Q: What is the target?

A: It is nucleoid-associated protein DDY91_00930 from a Planctomycetaceae bacterium. The site lies mostly along its helices, with a few loop residues.

Q: The target sequence is: MFKEIGKIAQAMKQAGELKGRMQEMQQKLQHVRVEGEACGGAVRVEMSGLLQVVDCQISPALAATGDADAIGRYVLLAVNQALDKARQAGADLMGQATEGLDLPGLSGLMGGK

The starting 75-residue minibinder is: SRRSARELLREARVRIFLAEVEAQLDEIIEGMEAMASGGDDDSDDPFEAYQELYEQVSDLDDSMEDFLADLEADD

Folding the sequences together gives this model.
């Protein structure tokens, strides 16, 4: 039996573990919730990790101003902030997946045992 | 002891394939690390980027299965 064939089998095991970690992180991403805000919290937007806006709240005080253009701008700011946070949460989850990998283990396929 | 030409060719095929597997895994991990570090593109959809990386791993896994099957069929 060639020892290099055993290295291919080990690579298949590592690929399977990576796939499982990525599926687990994808499921965690679906449960992520983040919040963006603007105008000192008078506008709040909640977003999921799948980049779906799930709630938008505008304070009664801001609504009473009747300034639709200002309210629209604050909503845009809150949505963009929520988007940045959702993207950061996705990056953090991907970082967790790579931290579970032994980074030298990639070179171990060629030089490892 | 001396090895047959057939055995040497099979060993070379395996070594070449292993080098390709390592290169593809390196590319996948580099993509994951780039996403994890916040990247250079703020507009990227993390779900789509994640699915693309997952597909790359799945394709690599399939190629390894195919290679082993071809190697066993080669007498």
């Amino acid at each position: 039996m060639f020892k290099e064939i055993g290295k291919i089998a080990q690579a298949m095991k590592q690929a399977g573990e990576l796939k499982g970690r990525m599926q687990e992180m994808q499921q965690k991403l679906q449960h992520v919730r983040v919040e963006g805000e603007a105008c000192g919290g008078a506008v709040r937007v909640e977003m999921s990790g799948l980049l779906q806006v799930v709630d938008c709240q505008i304070s009664p005080a801001l609504a009473a101003t009747g300034d639709a253009d200002a309210i629209g701008r604050y909503v845009l700011l809150a949505v963009n902030q929520a988007l940045d946070k959702a993207r950061q949460a996705g990056a953090d989850l991907m970082g967790q997946a790579t931290e579970g990998l032994d980074l030298p283990g990639l070179s171990g396929l060629m030089g490892g045992k | 002891s001396r090895r047959s030409a057939r055995e040497l060719l099979r060993e070379a095929r395996v070594r070449i394939f292993l080098a390709e597997v390592e290169a593809q895994l390196d590319e996948i991990i580099e993509g994951m690390e780039a996403m994890a570090s916040g990247g250079d593109d703020d507009s990227d959809d993390p779900f789509e980027a994640y699915q693309e990386l997952y597909e790359q791993v799945s394709d690599l896994d399939d190629s390894m299965e195919d290679f082993l099957a071809d190697l066993e069929a080669d007498d």

How should I read the results?

A: All structures and binding outcomes are computed predictions, not measurements.

Q: How does the binder fare with glutamate 22 to aspartate, methionine 32 to alanine and glutamate 65 to tryptophan?

A: It is predicted to fare worse than the start. Binder Met32 lies against target Leu18, Met94, Ala97 and Thr98, a space alanine probably cannot fill, but no reliable pose shows which substitution matters.

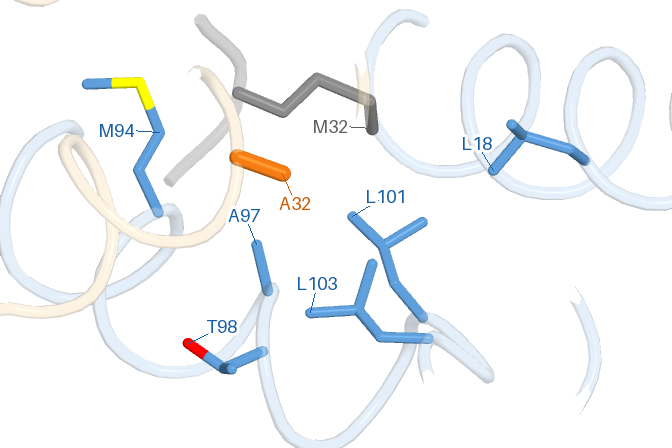
Methionine 32 to alanine near target Leu18 and Met94, with the old side chain gray, the new orange and target residues blue. Only one of the repeated predictions is pictured each time, with dashes for its possible hydrogen bonds; the description keeps to bonds found in a majority of the models.

Q: Are glutamate 33 to leucine and tyrosine 50 to phenylalanine an improvement or a regression?

A: A predicted improvement, and the new running best. Without its hydroxyl, binder residue 50 loses a hydrogen bond to target Met22's backbone but gains Met25, Leu29 and Leu93, nonpolar neighbors that plausibly suit phenylalanine. Binder Leu33 makes no lasting contact here.

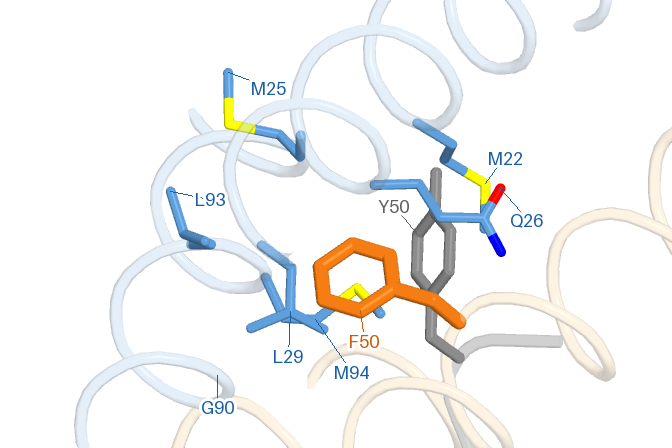
Tyrosine 50 to phenylalanine among target Met25, Leu29 and Leu93.

Q: Would binding strengthen with leucine 18 to lysine, leucine 53 to isoleucine and valine 57 to isoleucine?

A: Yes, in the predictions, and all three carry forward. Binder residue 53 shifts from target Met94 to Met22, while the other two keep their partners. Binder Ile57 may fit more snugly against target Ala15, Leu18 and Lys19.

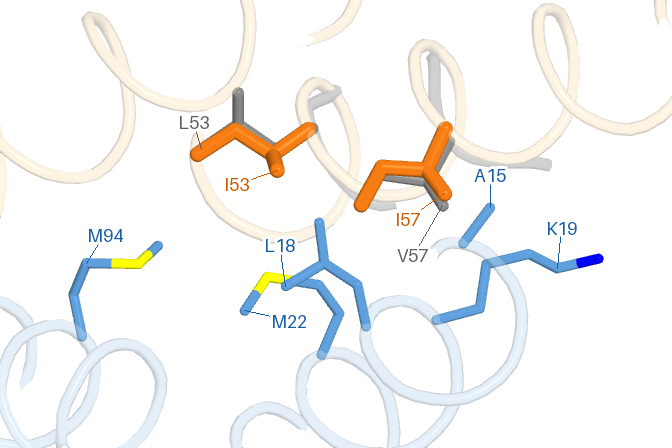
Valine 57 and leucine 53 to isoleucine beside target Leu18 and Met22.

Q: Is the binder worse after glutamate 11 to phenylalanine, phenylalanine 17 to tryptophan and aspartate 26 to proline?

A: Yes, predicted binding is far worse, with no dependable pose. Proline may disrupt the binder's first helix, and tryptophan may crowd target Ile8, where the phenylalanine rests.

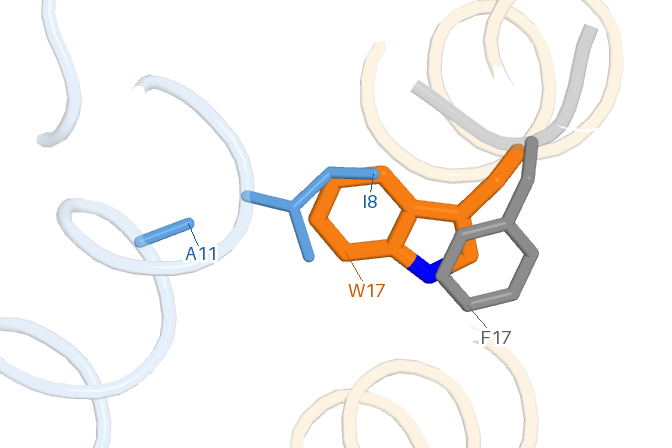
Phenylalanine 17 to tryptophan near target Ile8, overlaid on the earlier pose.

Q: Can leucine 33 to isoleucine, glutamate 65 to aspartate and leucine 68 to isoleucine out-bind the running best?

A: No, a tie is predicted, so none is kept. The similarly greasy isoleucines preserve contacts with target Thr98, Ile8 and Met12, while the shorter aspartate only grazes Met12.

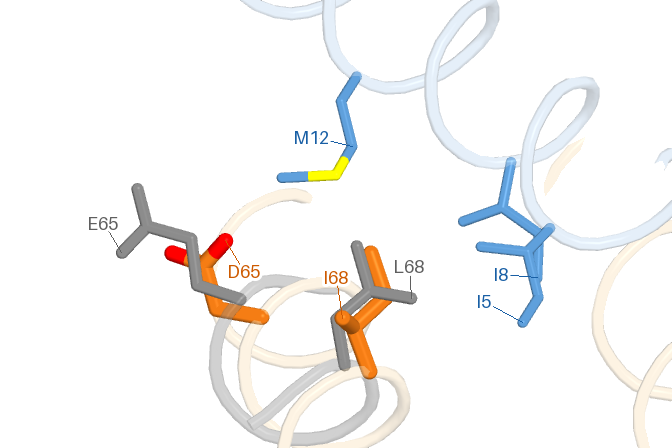
Leucine 68 to isoleucine and glutamate 65 to aspartate near target Ile8 and Met12.

Q: Would lysine 18 to tryptophan, methionine 32 to phenylalanine and methionine 64 to leucine change binding?

A: Yes, it is predicted to be much weaker. A rigid ring may fit poorly where flexible binder Met32 meets target Leu18, Met22, Met94 and Thr98, though the variant's placement is uncertain.

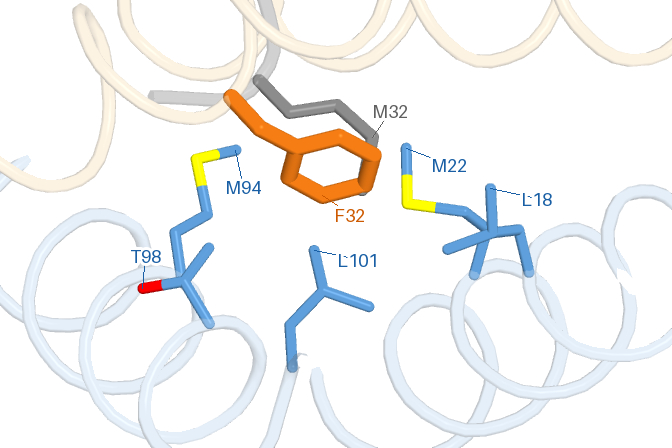
Methionine 32 to phenylalanine among target Leu18, Met22 and Met94.

Q: How do aspartate 61 to leucine, methionine 64 to serine and aspartate 75 to leucine fare?

A: Better, by prediction, giving a new running best. Binder residue 61 trades a salt bridge with target Lys19 for nonpolar packing on Met12 and Ala15. That may outweigh the small serine's loss of target Ile8 and Ala11. Binder Leu75 has no stable partner.

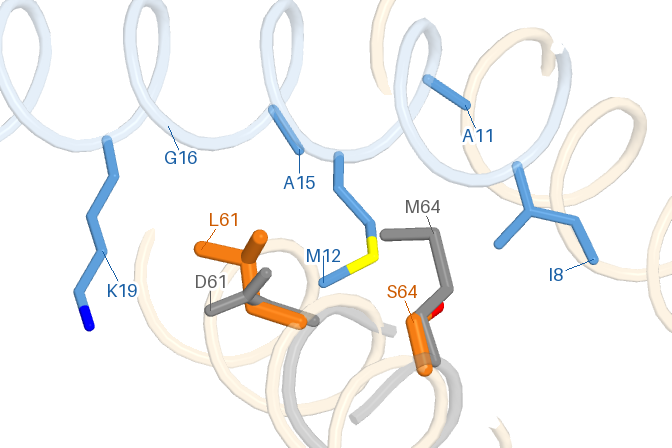
Aspartate 61 to leucine and methionine 64 to serine near target Met12, Ala15 and Lys19.

Q: Are isoleucine 16 to alanine, methionine 32 to valine and methionine 35 to tryptophan an improvement or a regression?

A: A large predicted regression. Binder Val32 keeps target Leu18 but loses Met22, Met94 and Thr98. The tryptophan reaches target Met22, Met25 and Met94, apparently without compensating.

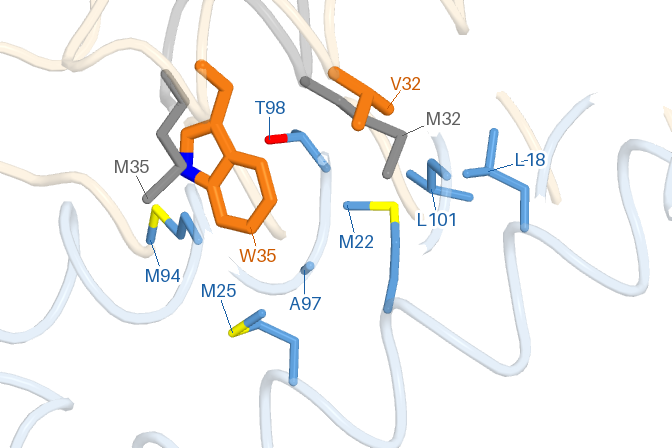
Methionine 32 to valine and methionine 35 to tryptophan near target Leu18, Met22 and Met94.

Q: Would binding strengthen with glutamate 11 to alanine, alanine 12 to arginine and tyrosine 54 to leucine?

A: No, it is expected to stay about level, and the running best stands. Binder Leu54 adds target Met22 and Gln23, perhaps offset by contacts lost along the binder's first helix.

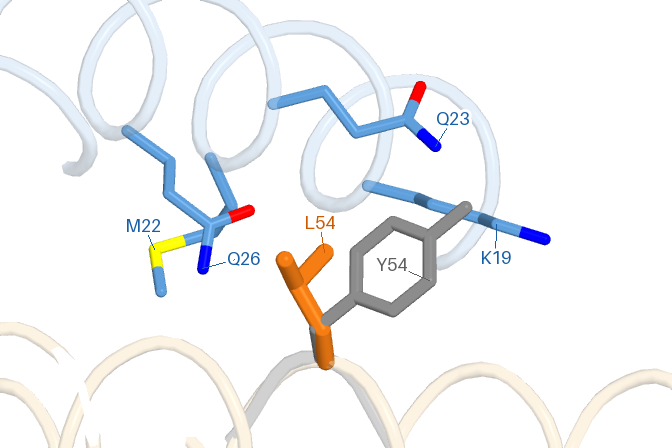
Tyrosine 54 to leucine beside target Lys19, Met22 and Gln23.

Q: Is the binder worse after phenylalanine 50 to lysine, leucine 60 to alanine and phenylalanine 67 to tyrosine?

A: Yes, far worse in the predictions, with no trustworthy pose. Binder Phe50 nestles among target Met22, Met25, Leu29, Leu93 and Met94, where burying a charge is probably costly.

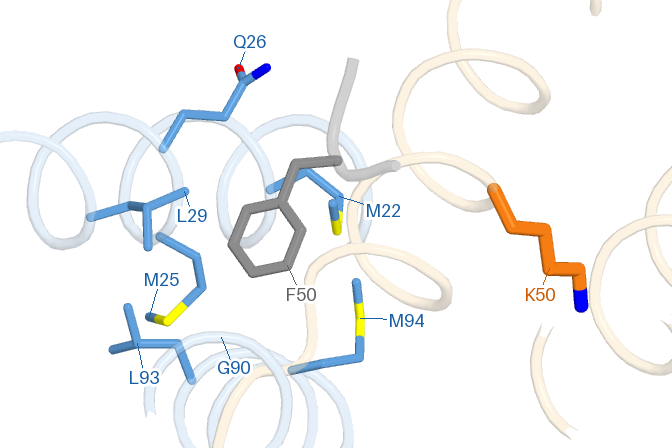
Phenylalanine 50 to lysine near target Met25 and Leu93, overlaid on the earlier pose.

Q: Can leucine 25 to threonine and isoleucine 57 to glutamine out-bind the running best?

A: No, the pair is predicted to fall far short. The leucine covers target Ala11, Gln14 and Ala15, and the isoleucine target Ala15, Leu18 and Lys19. Polar replacements likely suit this stretch poorly, though their contacts are unresolved.

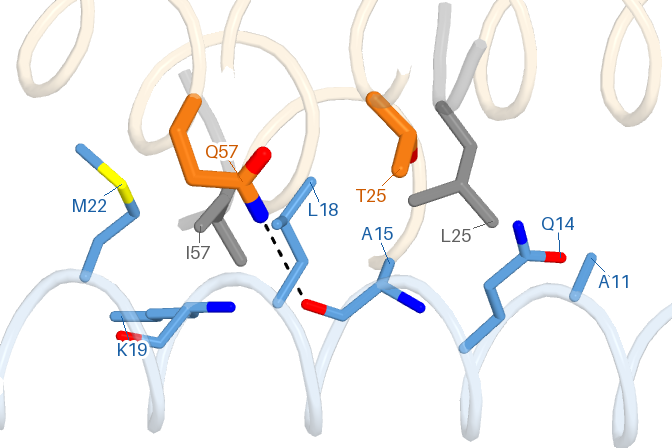
Isoleucine 57 to glutamine and leucine 25 to threonine around target Ala15 and Leu18.

Q: Would phenylalanine 17 to leucine, methionine 32 to tryptophan and phenylalanine 50 to leucine change binding?

A: Yes, computed binding is much weaker, and the pose is unreliable. Binder Met32 and Phe50 share target Met22 and Met94, so enlarging one and shrinking the other may spoil the fit.

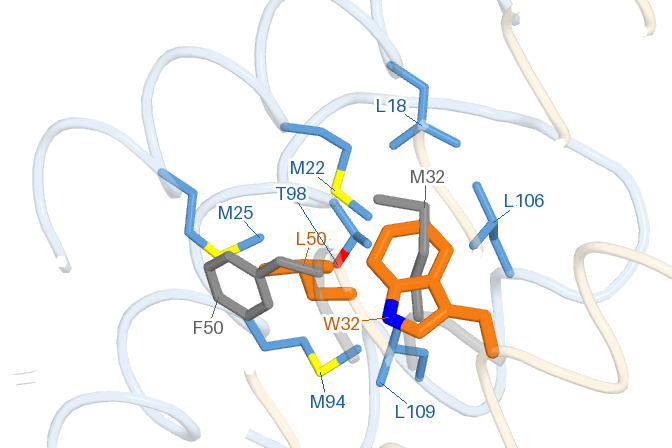
Phenylalanine 50 to leucine and methionine 32 to tryptophan near target Met22 and Met94.

Q: How do isoleucine 29 to tryptophan, methionine 35 to glycine and glutamate 65 to methionine fare?

A: Worse, as modelled. Binder Trp29 gains target Thr98 and Leu106 but loses Leu18. The glycine nearly lets go of target Met94 and may loosen its own helix.

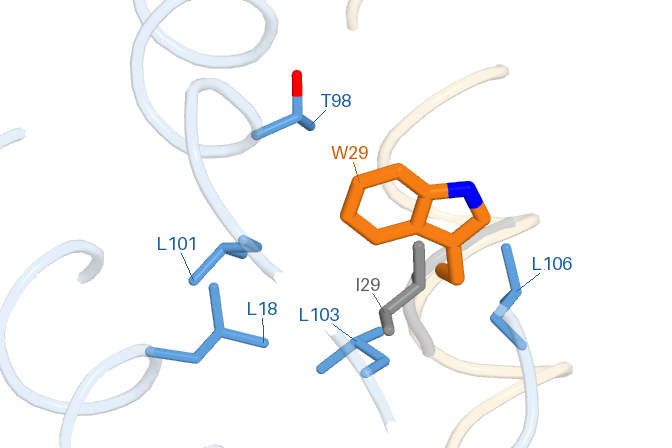
Isoleucine 29 to tryptophan near target Leu18, Leu101 and Leu103.

Q: Are valine 21 to threonine, aspartate 26 to asparagine and aspartate 44 to glutamate an improvement or a regression?

A: Neither; they are predicted to perform on par and are not kept. Binder loop residue 44 loses its backbone hydrogen bond to target Arg87, suggesting that bond is dispensable.

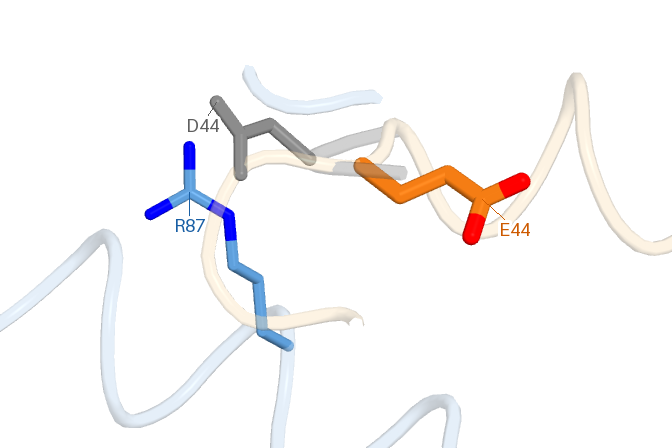
Aspartate 44 to glutamate beside target Arg87.

Q: Would binding strengthen with arginine 10 to glycine, leucine 61 to lysine and leucine 68 to glutamine?

A: No, it is predicted to weaken sharply, leaving no clear pose. Both leucines cover target Met12, which polar side chains probably do less well, and target Lys19 may repel the new lysine.

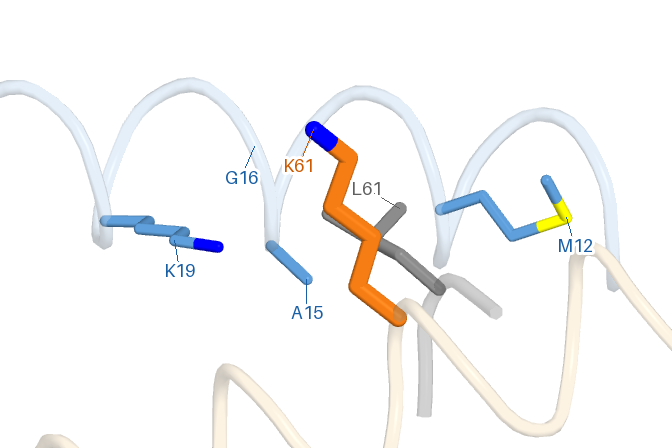
Leucine 61 to lysine near target Met12 and Lys19.

Q: Is the binder worse after alanine 36 to glutamate, tyrosine 54 to glutamine and serine 58 to threonine?

A: Yes, it is expected to bind worse. Binder Gln54 gains a hydrogen bond to target Gln26, but the glutamate leaves target Met94, and binder Leu25 loses its packing. Those losses may outweigh the bond.

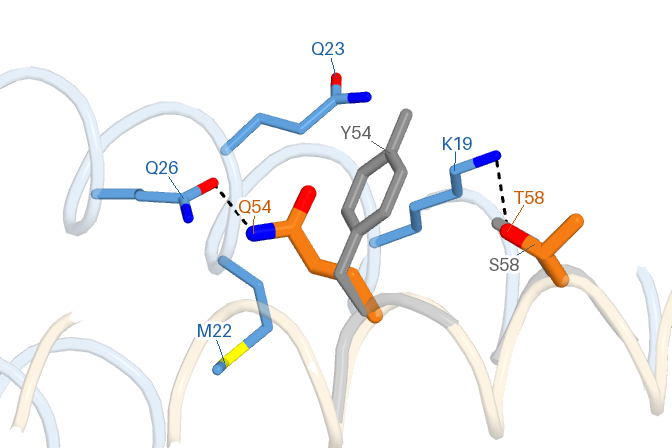
Tyrosine 54 to glutamine and serine 58 to threonine near target Lys19 and Gln26.

Q: Can proline 46 to alanine and phenylalanine 47 to serine out-bind the running best?

A: No, predicted binding falls far short. At the start of the binder's second helix, the original pair covers target Leu29, Leu50 and Leu51. Neither smaller replacement holds a contact, which likely explains the drop.

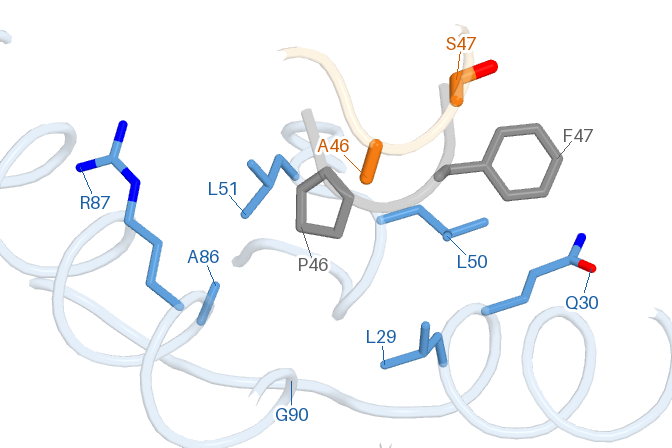
Proline 46 to alanine and phenylalanine 47 to serine near target Leu29, Leu50 and Leu51.

Q: Would arginine 10 to leucine and methionine 32 to valine change binding?

A: Yes, it is modelled as far weaker. Binder Leu10 only brushes target Met1, and the valine again loses target Met22, Met94 and Thr98, suggesting it is too short.

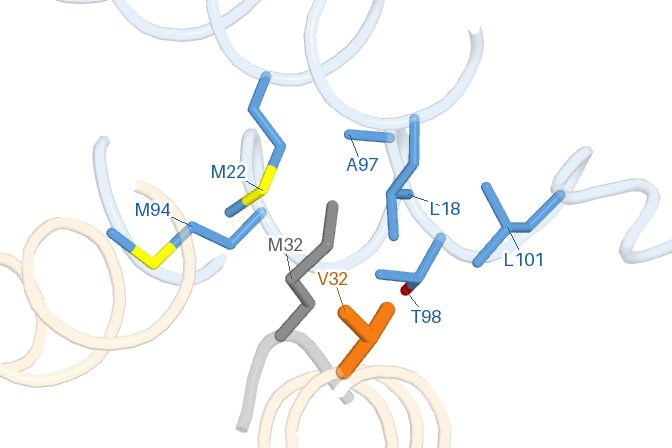
Methionine 32 to valine near target Leu18, Met94 and Leu101.

Q: How do phenylalanine 17 to tyrosine, lysine 18 to histidine and isoleucine 57 to leucine fare?

A: About equally, by prediction, so the running best stays. The tyrosine barely reaches target Ile8 and the histidine loses target Glu4, but the leucine, isoleucine's equal in size, keeps the same partners.

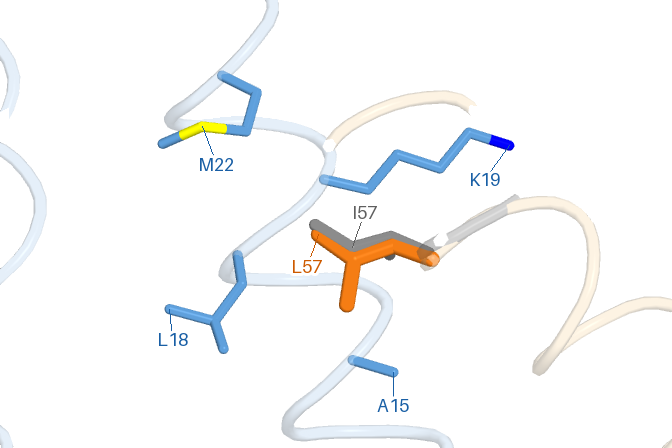
Isoleucine 57 to leucine against target Ala15, Leu18 and Lys19.

Q: Which design is best overall?

A: The one from round seven, predicted to bind far better than the start, with a confidently modelled interface. It carries Lys18, Leu33, Phe50, Ile53, Ile57, Leu61, Ser64 and Leu75.

Its sequence is: SRRSARELLREARVRIFKAEVEAQLDEIIEGMLAMASGGDDDSDDPFEAFQEIYEQISDLLDSSEDFLADLEADL

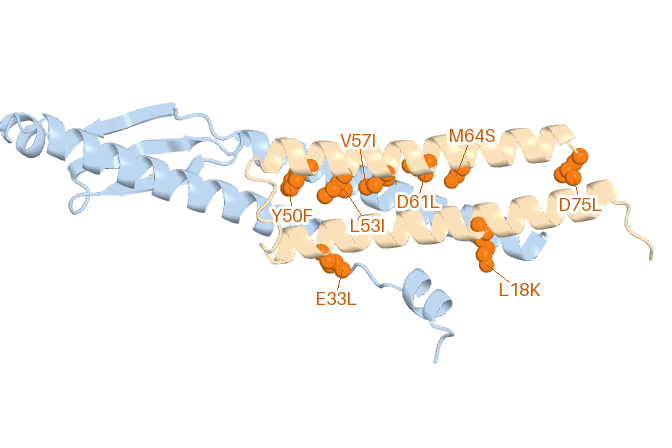
The final complex, with the target pale blue, the binder pale orange and changed side chains as orange spheres.

Q: What does this target want from a binder?

A: The predictions favor two helices with a closely fitted nonpolar face. On the binder, that means flexible Met32 and aromatic Phe50 around target Met22 and Met94, and Pro46 and Phe47 against the target's leucine patch. Aliphatic side chains at binder positions 25, 57, 61 and 68 cover the target helix from Ile8 to Lys19, with leucine or isoleucine acceptable at 57 and 68.

They disfavor shorter or aromatic replacements for binder Met32, charged or polar groups at these packing positions, and proline or glycine substitutions in the first helix. Individual hydrogen bonds and salt bridges seem to matter less than packing. Because every round combines substitutions, each position's share remains an inference.